Target, a PaaI family thioesterase from Myxococcia: MSADESGPSRPPQRIWAEPAPGKLMGRGHNAGDLLEAYDWDVIERRDGLLRVGVHLPDALRNPKNELFGGFTPTYVDLVALHTYWAGREARPGHPWLATLNMRVDYYAPVRGPRFEIEGRVVNRRGAMTFIETLFFHPEGEALAYGYTTLREV

Starting binder, a nanobody numbered sequentially along its chain: DVQLVESGGGLVHPGGSLRLSCAASGRTSDVVSIGWFRQAPGKDREFVAAIYWNGDFTYYADSVQGRFTISRDNDKNSVYLQMNSLKPEDTAVYYCAARKRPRSYRQGNVPFYWGRGTQVTVSS

Folding the sequences together gives this model.
Amino acid sequence: MSADESGPSRPPQRIWAEPAPGKLMGRGHNAGDLLEAYDWDVIERRDGLLRVGVHLPDALRNPKNELFGGFTPTYVDLVALHTYWAGREARPGHPWLATLNMRVDYYAPVRGPRFEIEGRVVNRRGAMTFIETLFFHPEGEALAYGYTTLREV
Amino acid sequence: DVQLVESGGGLVHPGGSLRLSCAASGRTSDVVSIGWFRQAPGKDREFVAAIYWNGDFTYYADSVQGRFTISRDNDKNSVYLQMNSLKPEDTAVYYCAARKRPRSYRQGNVPFYWGRGTQVTVSS
């Protein structure tokens, strides 16, 4: 479709829905929906820190029933973007953010049914923000590490 | 340094119920979750359930989903595991465990502290 045909919509058709209470995102973000981010629990959110509980979707599992490692960077990127806005009143129309760099270290397989991701801002310098992420199970085993450089554009 | 003391274990018939308690003391300000693990004779220790310190978000192992409920009382720094519809295979030493905020993300340093355990026996 070449145009927004929703009529006088409050969000554009390409903008995802408002999240339910305690959730990170509503439905309608293509990558977010792939990760089922509308179902993530926001465990803690304050300036520079985001912690979410995540259910591992069946569609993202490898033959060993673990998270396919190619999707780990997608989780890192999505969490980093939401960590940037944690504790702020982010709204549609805020500055665009570009991911300039992302490093992912894999420590152990990510197994279902659930795991956690925590993101924190390490530093801000001008239009640049540096964010670390850590994946772990509720029992404390560390699974993966992300380091993300975001730039306001 | 956080200390964890379990109580409430005992002998119960199949189908019965028990309520385990875990009292947390010491340096608890950076505890992010408390949970329960269990170890049956001759088996590896396994995760049972966890609850987040600042909320009511809970996780359960598949084997206990729907039968066990984890909850907490912030006023007493206590976490409870209500175990219903108990089966002989639930027989184990149950350990309370606390997880603190990661100290080094890149090194994967997630501090984890254990209680001494309490015995639960389910038999006829």
């Amino acid at each position: 479709m070449s145009a927004d045909e929703s009529g006088p919509s409050r969000p554009p058709q390409r903008i995802w829905a408002e999240p339910a209470p305690g959730k990170l995102m509503g439905r309608g973000h293509n990558a977010g929906d792939l990760l089922e981010a509308y179902d993530w629990d926001v465990i803690e959110r304050r300036d520079g820190l985001l912690r979410v509980g995540v259910h591992l979707p069946d569609a993202l599992r490898n033959p060993k029933n673990e998270l396919f490692g190619g999707f780990t960077p997608t989780y890192v990127d999505l969490v980093a973007l939401h960590t940037y806005w944690a504790g702020r009143e982010a709204r549609p129309g805020h500055p665009w953010l570009a991911t300039l760099n992302m490093r992912v270290d894999y420590y152990a397989p990510v197994r279902g049914p659930r795991f956690e991701i925590e993101g924190r801002v390490v530093n801000r310098r001008g239009a640049m923000t540096f964010i670390e992420t850590l994946f772990f199970h509720p029992e404390g085993e560390a699974l993966a590490y992300g380091y993300t450089t975001l730039r306001e554009v | 340094d956080v200390q964890l003391v379990e109580s409430g274990g005992g002998l119960v018939h199949p189908g019965g119920s028990l309520r385990l308690s875990c009292a947390a003391s010491g340096r608890t300000s950076d505890v992010v979750s408390i949970g329960w693990f269990r170890q049956a004779p001759g088996k590896d220790r396994e995760f049972v359930a966890a609850i987040y310190w600042n909320g009511d978000f809970t996780y359960y192992a598949d084997s206990v989903q729907g039968r066990f409920t984890i909850s907490r009382d912030n006023d007493k720094n206590s976490v409870y595991l209500q175990m219903n519809s108990l089966k002989p295979e639930d027989t184990a030493v149950y350990y309370c465990a606390a997880r603190k905020r990661p100290r080094s993300y890149r090194q994967g340093n997630v501090p984890f502290y254990w209680g001494r355990g309490t015995q639960v026996t389910v038999s006829s």

The site lay mainly across the target's β-strands, where acidic E44, E116 and E118 and basic R46, R51 and R120 mixed with hydrophobic I43, L134 and F136. The binder's CDR2 met the region around target I43, while CDR3 stretched across the strands toward target Y145. All structures and binding outcomes here were computed, and none came from an experiment. Each candidate was made from, and compared with, the best design so far, called the template.

## Candidate 1: P102Y, Y105W

The P102Y and Y105W substitutions seemed to hurt predicted binding badly. In the template's CDR3, P102 rested on target L134, while Y105 hydrogen-bonded to target E118 and lay among R120, E132, T133, L134 and Y145. The candidate could not be placed reliably. Enlarging both side chains may have crowded this patch.

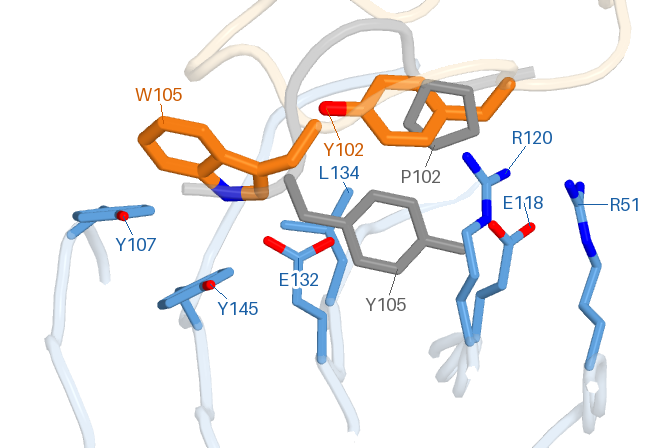
Y105W and P102Y near target E118, R120 and L134, with old side chains gray, new ones orange and target residues blue. Each close-up shows one of several predicted models, with close polar atoms joined by dashes; the discussion ignores those that don't recur across predictions.

## Candidate 2: N54A, G55N, R103K

With N54A, G55N and R103K, predicted affinity was higher than the template's. None of the original residues had held a steady contact. In CDR2, A54 now touched target E44, and N55 hydrogen-bonded to the backbone of target V42 and I43, as an amide side chain is well suited to do. In CDR3, K103 made a backbone hydrogen bond to target R120. Any of these could have contributed, and the candidate became the template.

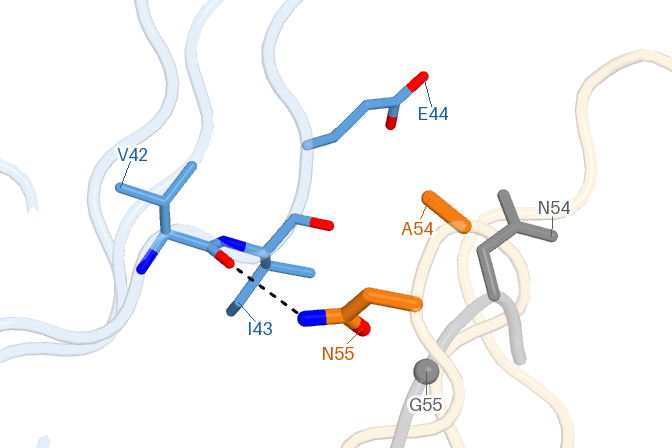
G55N and N54A beside target V42, I43 and E44.

## Candidate 3: Y52I, G108Y

The binder with Y52I and G108Y was a far weaker predicted hit, with no dependable pose. Y52 had lain against target I43 and hydrogen-bonded to E116, a bond isoleucine's side chain cannot make. CDR3's G108 had only grazed target Y107 and A142, and may have lacked room for a ring.

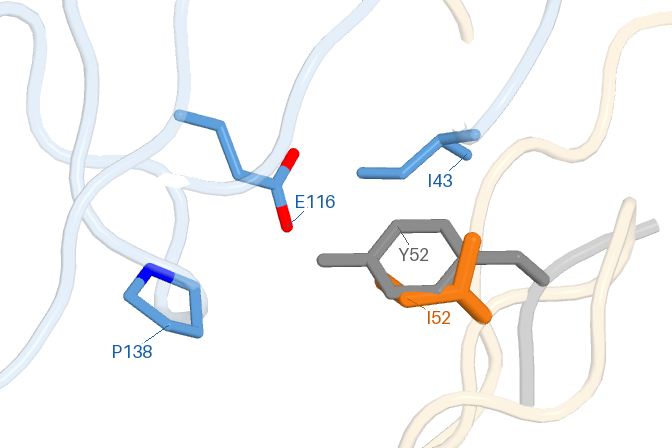
Y52I near target I43, E116 and P138.

## Candidate 4: Y59H, Y105F

Carrying Y59H and Y105F, the binder fell far short of the template in modelled binding, and its placement was uncertain. Histidine offered a smaller, more polar ring where CDR2's Y59 had met target R114 and P138. Phenylalanine removed the hydroxyl available to target E118. Neither effect was isolated.

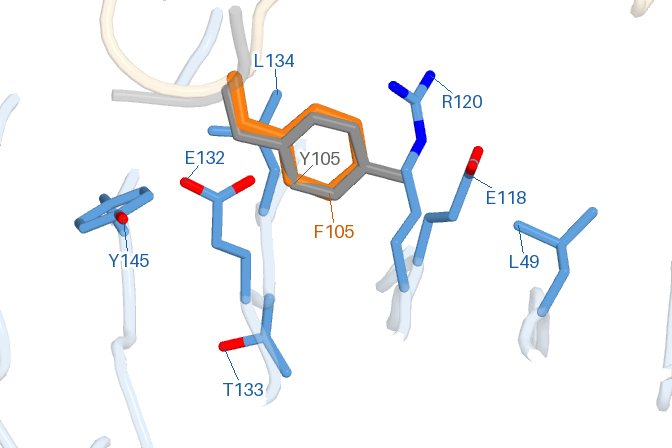
Y105F among target E118, R120, L134 and Y145.

## Candidate 5: N55G, R101Y, P111Y

Together, N55G, R101Y and P111Y appeared to damage predicted binding severely, leaving no trustworthy pose. CDR3's R101 had formed salt bridges with target E44 and E118, which neutral tyrosine cannot replace. Glycine removed the amide that had reached the target's backbone, while P111 had made no steady contact.

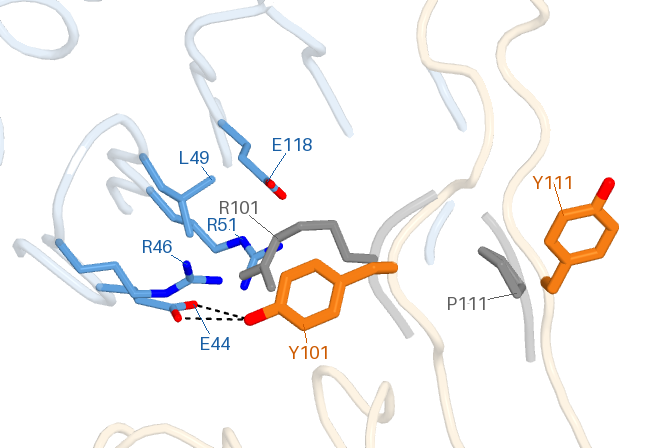
R101Y and P111Y, with target E44, R46, R51 and E118.

## Candidate 6: Y105L, V110A

The Y105L and V110A variant's computed affinity was about the same as the template's. L105 stayed against target R120, E132, T133 and L134 but gave up E118 and Y145. A110 remained by target G140, adding a bond between their backbones and contact with F136. Tyrosine thus seemed dispensable at 105, though other gains may have offset its loss. The template was unchanged.

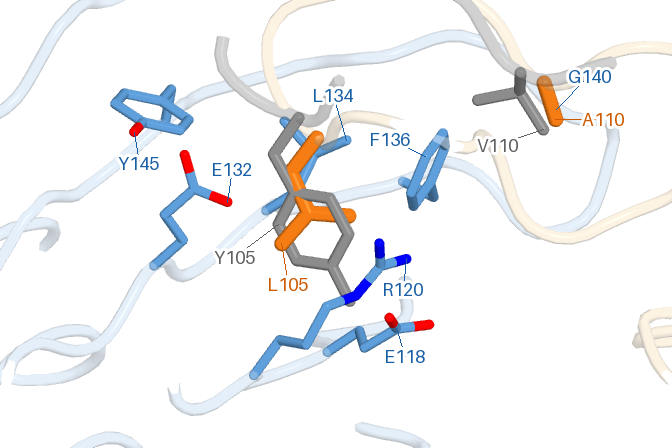
Y105L and V110A, with target R120, L134, F136 and G140.

## Candidate 7: Y59F, R106K, V110P

Y59F, R106K and V110P made a weaker predicted hit. F59 preserved the contacts with target R114 and P138. K106 still touched target Y145 but lost arginine's salt bridge to D105 and backbone bond to Y107, and P110 only brushed target G140. Lysine's shorter reach may have mattered, as may the looser fit at 110.

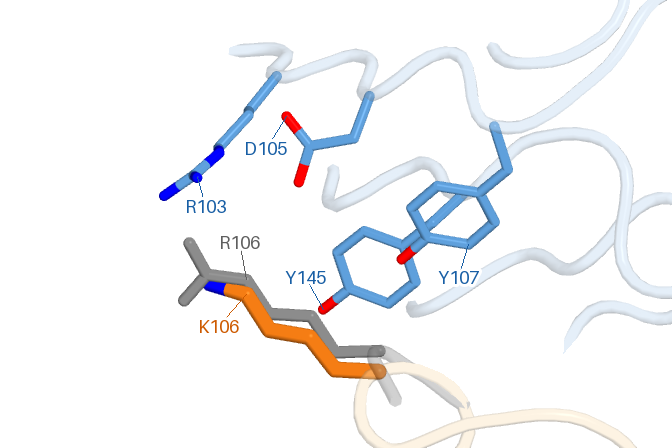
R106K near target R103, D105, Y107 and Y145.

## Candidate 8: R99Y, Y105H, G108K

With R99Y, Y105H and G108K, the binder greatly underperformed the template in predicted binding and found no reliable pose. The substitutions removed R99's salt bridge to target E116, set a polar ring against target L134, and added a long side chain near target A142. Their effects could not be separated.

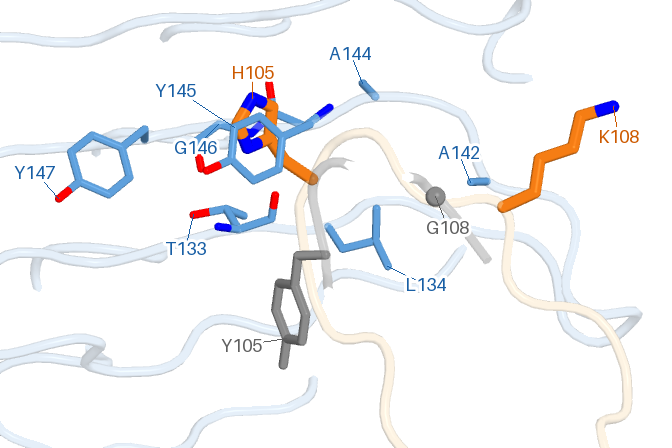
Y105H and G108K, laid onto the template's pose, near target L134, A142 and Y145.

## Candidate 9: R106K, G108D, F112Y

The combination of R106K, G108D and F112Y seemed very harmful to modelled binding, and the pose was unresolved. Lysine again replaced the arginine that paired with target D105. Aspartate added charge and restricted a flexible glycine position, while tyrosine added a hydroxyl where F112 had met target E139 and G140.

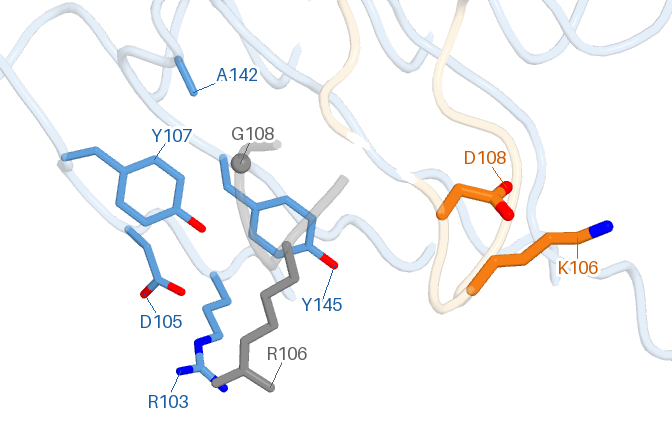
R106K and G108D, laid onto the template's pose, near target D105, Y107 and A142.

## Candidate 10: Y59I, R99H

For Y59I with R99H, predicted affinity was essentially unchanged. I59 hardly reached target R114. H99 lost the salt bridge to target E116 and contacts with F136 and P138, but hydrogen-bonded to R51, whose positive charge had sat close to R99's. Relief from that repulsion may have balanced the losses. The template stayed.

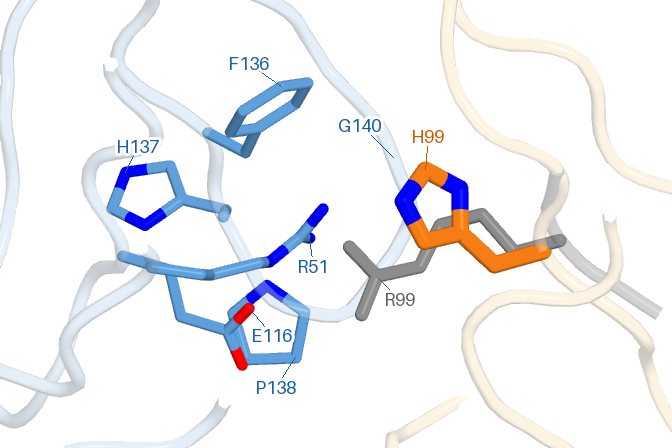
R99H near target R51, E116 and F136.

## Candidate 11: V32L, K103I, R106T

The binder with V32L, K103I and R106T was a much weaker predicted hit that could not be confidently positioned. Threonine was probably too short and neutral to replace R106 at target D105 and Y145. However, CDR1's V32 had touched target R51 and K103's backbone had bonded to target R120, so those substitutions could also have contributed.

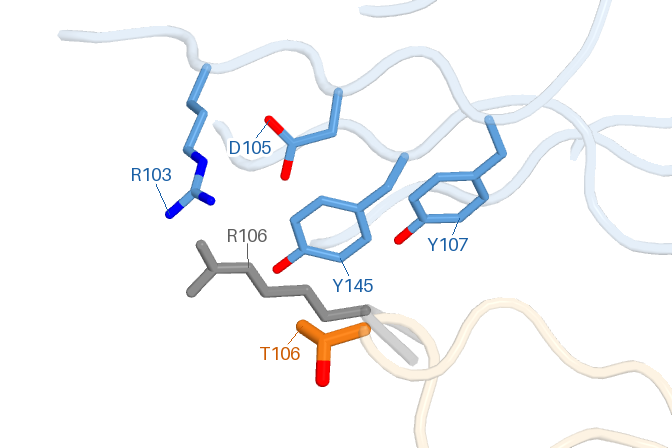
R106T near target D105, Y107 and Y145.

## Candidate 12: R99T, N109I

Carrying R99T and N109I, the binder outperformed the template in predicted binding and replaced it. T99 only skimmed target P138, and residue 109 had no steady contact before or after. Binder P102 gained contact with target E118, but N55's hydrogen bonds and V32's contact disappeared. The contacts did not readily explain the gain, although removing a positive charge near target R51 may have outweighed losing the E116 salt bridge.

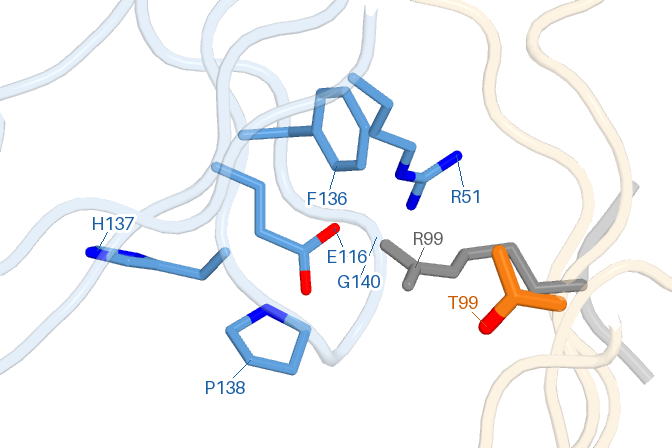
R99T near target R51, E116 and P138.

## Candidate 13: R101Q, Y105L

The R101Q and Y105L pair appeared to hurt predicted binding greatly, with no credible pose. Because leucine at 105 had been tolerated in candidate 6, suspicion fell on R101Q. Glutamine can form hydrogen bonds but lacks the charge for salt bridges with target E44 and E118.

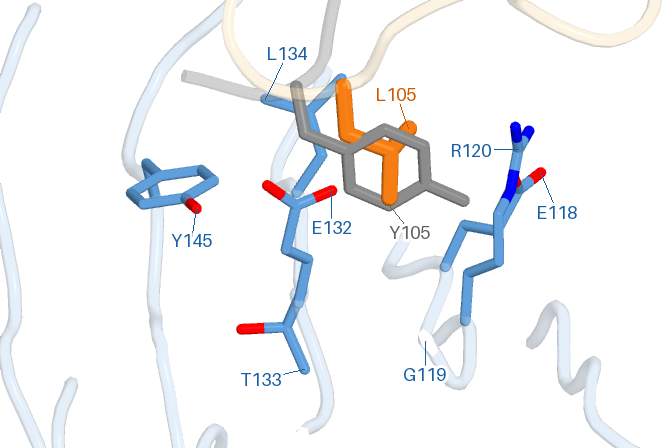
Y105L among target E118, R120, E132 and L134.

## Candidate 14: Y52S, G108R

With Y52S and G108R, computed affinity was far lower. S52 kept a hydrogen bond to target E116 but lost the ring's close fit against I43 and E116. R108 gained contact with target Y107 and bonded to its backbone, while framework F47 lost target P138. A hydroxyl alone may not have sufficed at 52, though R108 could share the blame.

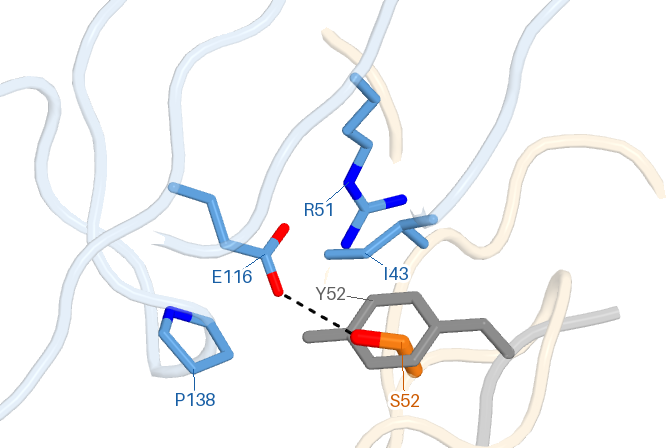
Y52S near target I43 and E116.

## Candidate 15: P102I, Y105L

P102I with Y105L gave a stronger predicted hit, which became the template. I102 exchanged contacts with target E118 and L134 for F136, and made a backbone hydrogen bond to R120, plausibly because proline's replacement freed a backbone NH. L105 fitted against target E118, R120, E132, T133 and L134 without tyrosine's hydrogen bond or its contact with Y145. Binder V110 also reached target F136, while R101 lost its salt bridge to target E118. Better hydrophobic fit may have outweighed the polar losses.

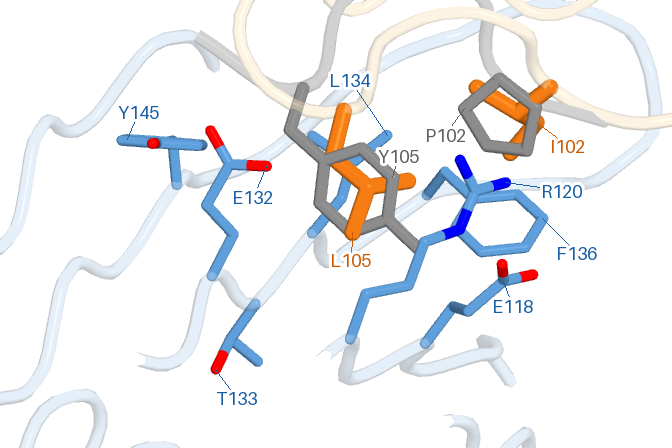
Y105L and P102I, with target E118, R120, L134 and F136.

## Candidate 16: Y52L, F57W, Y59L

Bearing Y52L, F57W and Y59L, the binder trailed the template badly in modelled binding, and its pose shifted. L52 kept target I43 but lost E116. W57 met target G22 instead of D41 and I43, and L59 moved from target R114 to D41. Reshaping these aromatic residues together apparently unseated CDR2.

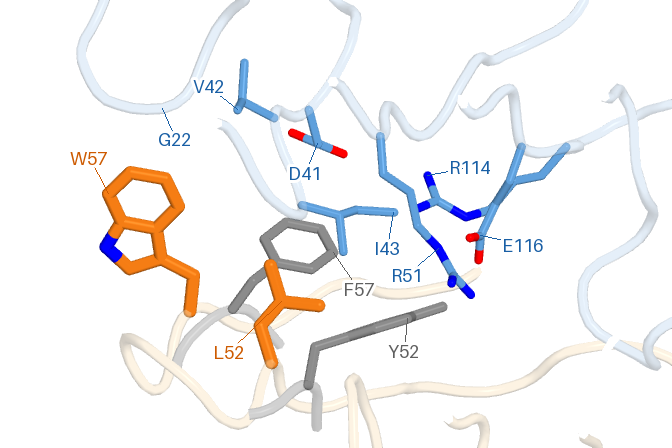
F57W and Y52L, with target G22, D41, I43 and E116.

## Candidate 17: Y52T, I102Y, R106L

The Y52T, I102Y and R106L substitutions seemed to weaken predicted binding sharply, and no pose could be trusted. Threonine removed the ring beside target I43, tyrosine added bulk near target F136, and leucine could not pair with target D105. Each position had featured in earlier setbacks, so none stood out as the cause.

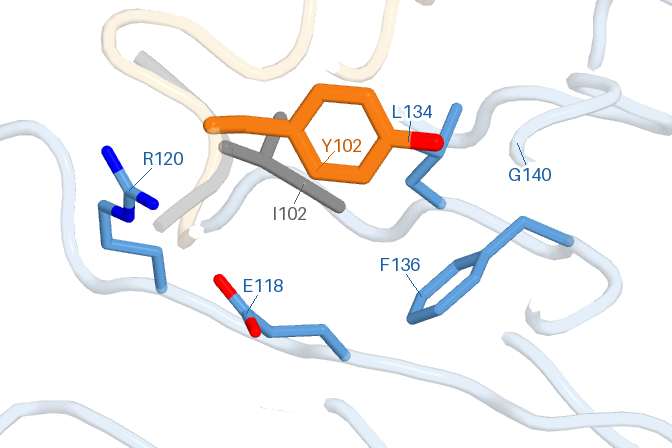
I102Y near target R120, L134 and F136.

## Candidate 18: A54E, N55I

The A54E and N55I variant's predicted affinity was far lower. I55 settled against target I43, which N55 had only grazed, but E54 lost alanine's contact with target E44, and binder Y52 no longer lay against target E116. Repulsion between the glutamates at binder 54 and target 44 was a plausible cause.

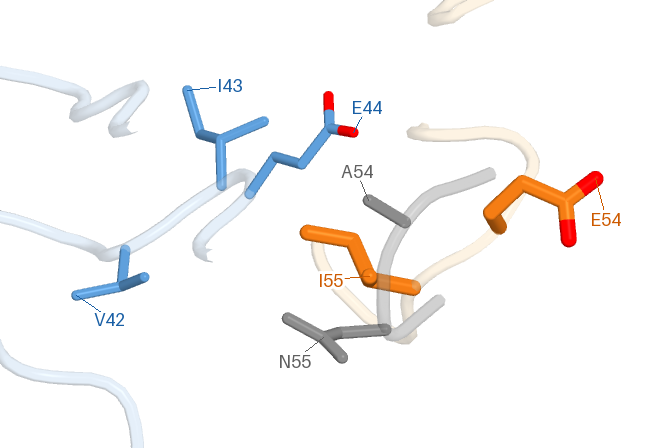
N55I and A54E beside target V42, I43 and E44.

## The final design

Candidate 15 was the best overall, with a confidently modelled interface and far better predicted binding than the start. It carried N54A, G55N, R99T, P102I, R103K, Y105L and N109I.

Final sequence: DVQLVESGGGLVHPGGSLRLSCAASGRTSDVVSIGWFRQAPGKDREFVAAIYWANDFTYYADSVQGRFTISRDNDKNSVYLQMNSLKPEDTAVYYCAATKRIKSLRQGIVPFYWGRGTQVTVSS

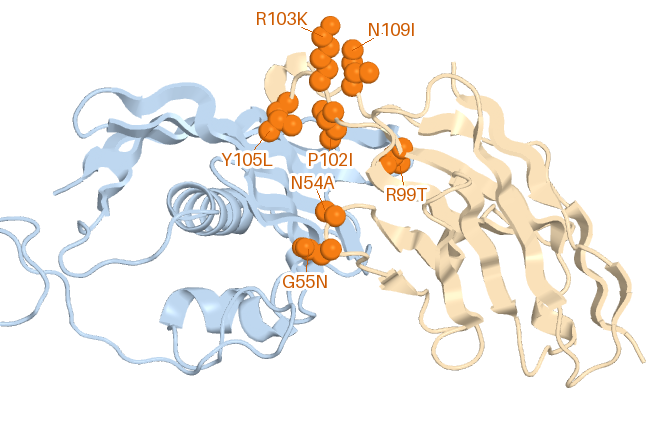
The final complex, with the target pale blue, the binder pale orange and side chains differing from the start as orange spheres.

Because substitutions always came in groups, preferences at single positions remained inferences. In CDR2, the predictions favored tyrosine at 52, offering a ring to target I43 and a hydroxyl to E116, with F57 alongside and small, neutral alanine at 54 beside target E44.

In CDR3, they favored aliphatic side chains at 102 and 105, against target F136 and the patch around L134, with backbone hydrogen bonds from 102 and 103 to target R120. Positive charge appeared useful in particular places: R101 paired with target E44 and R106 with target D105, whereas neutral threonine suited position 99 near target R51. Binder V110 and F112 covered the target's P138 to G140 loop.

The predictions argued against replacing Y52, R101 or R106, adding a side chain at G108, putting tyrosine at 102, or placing an acid next to target E44.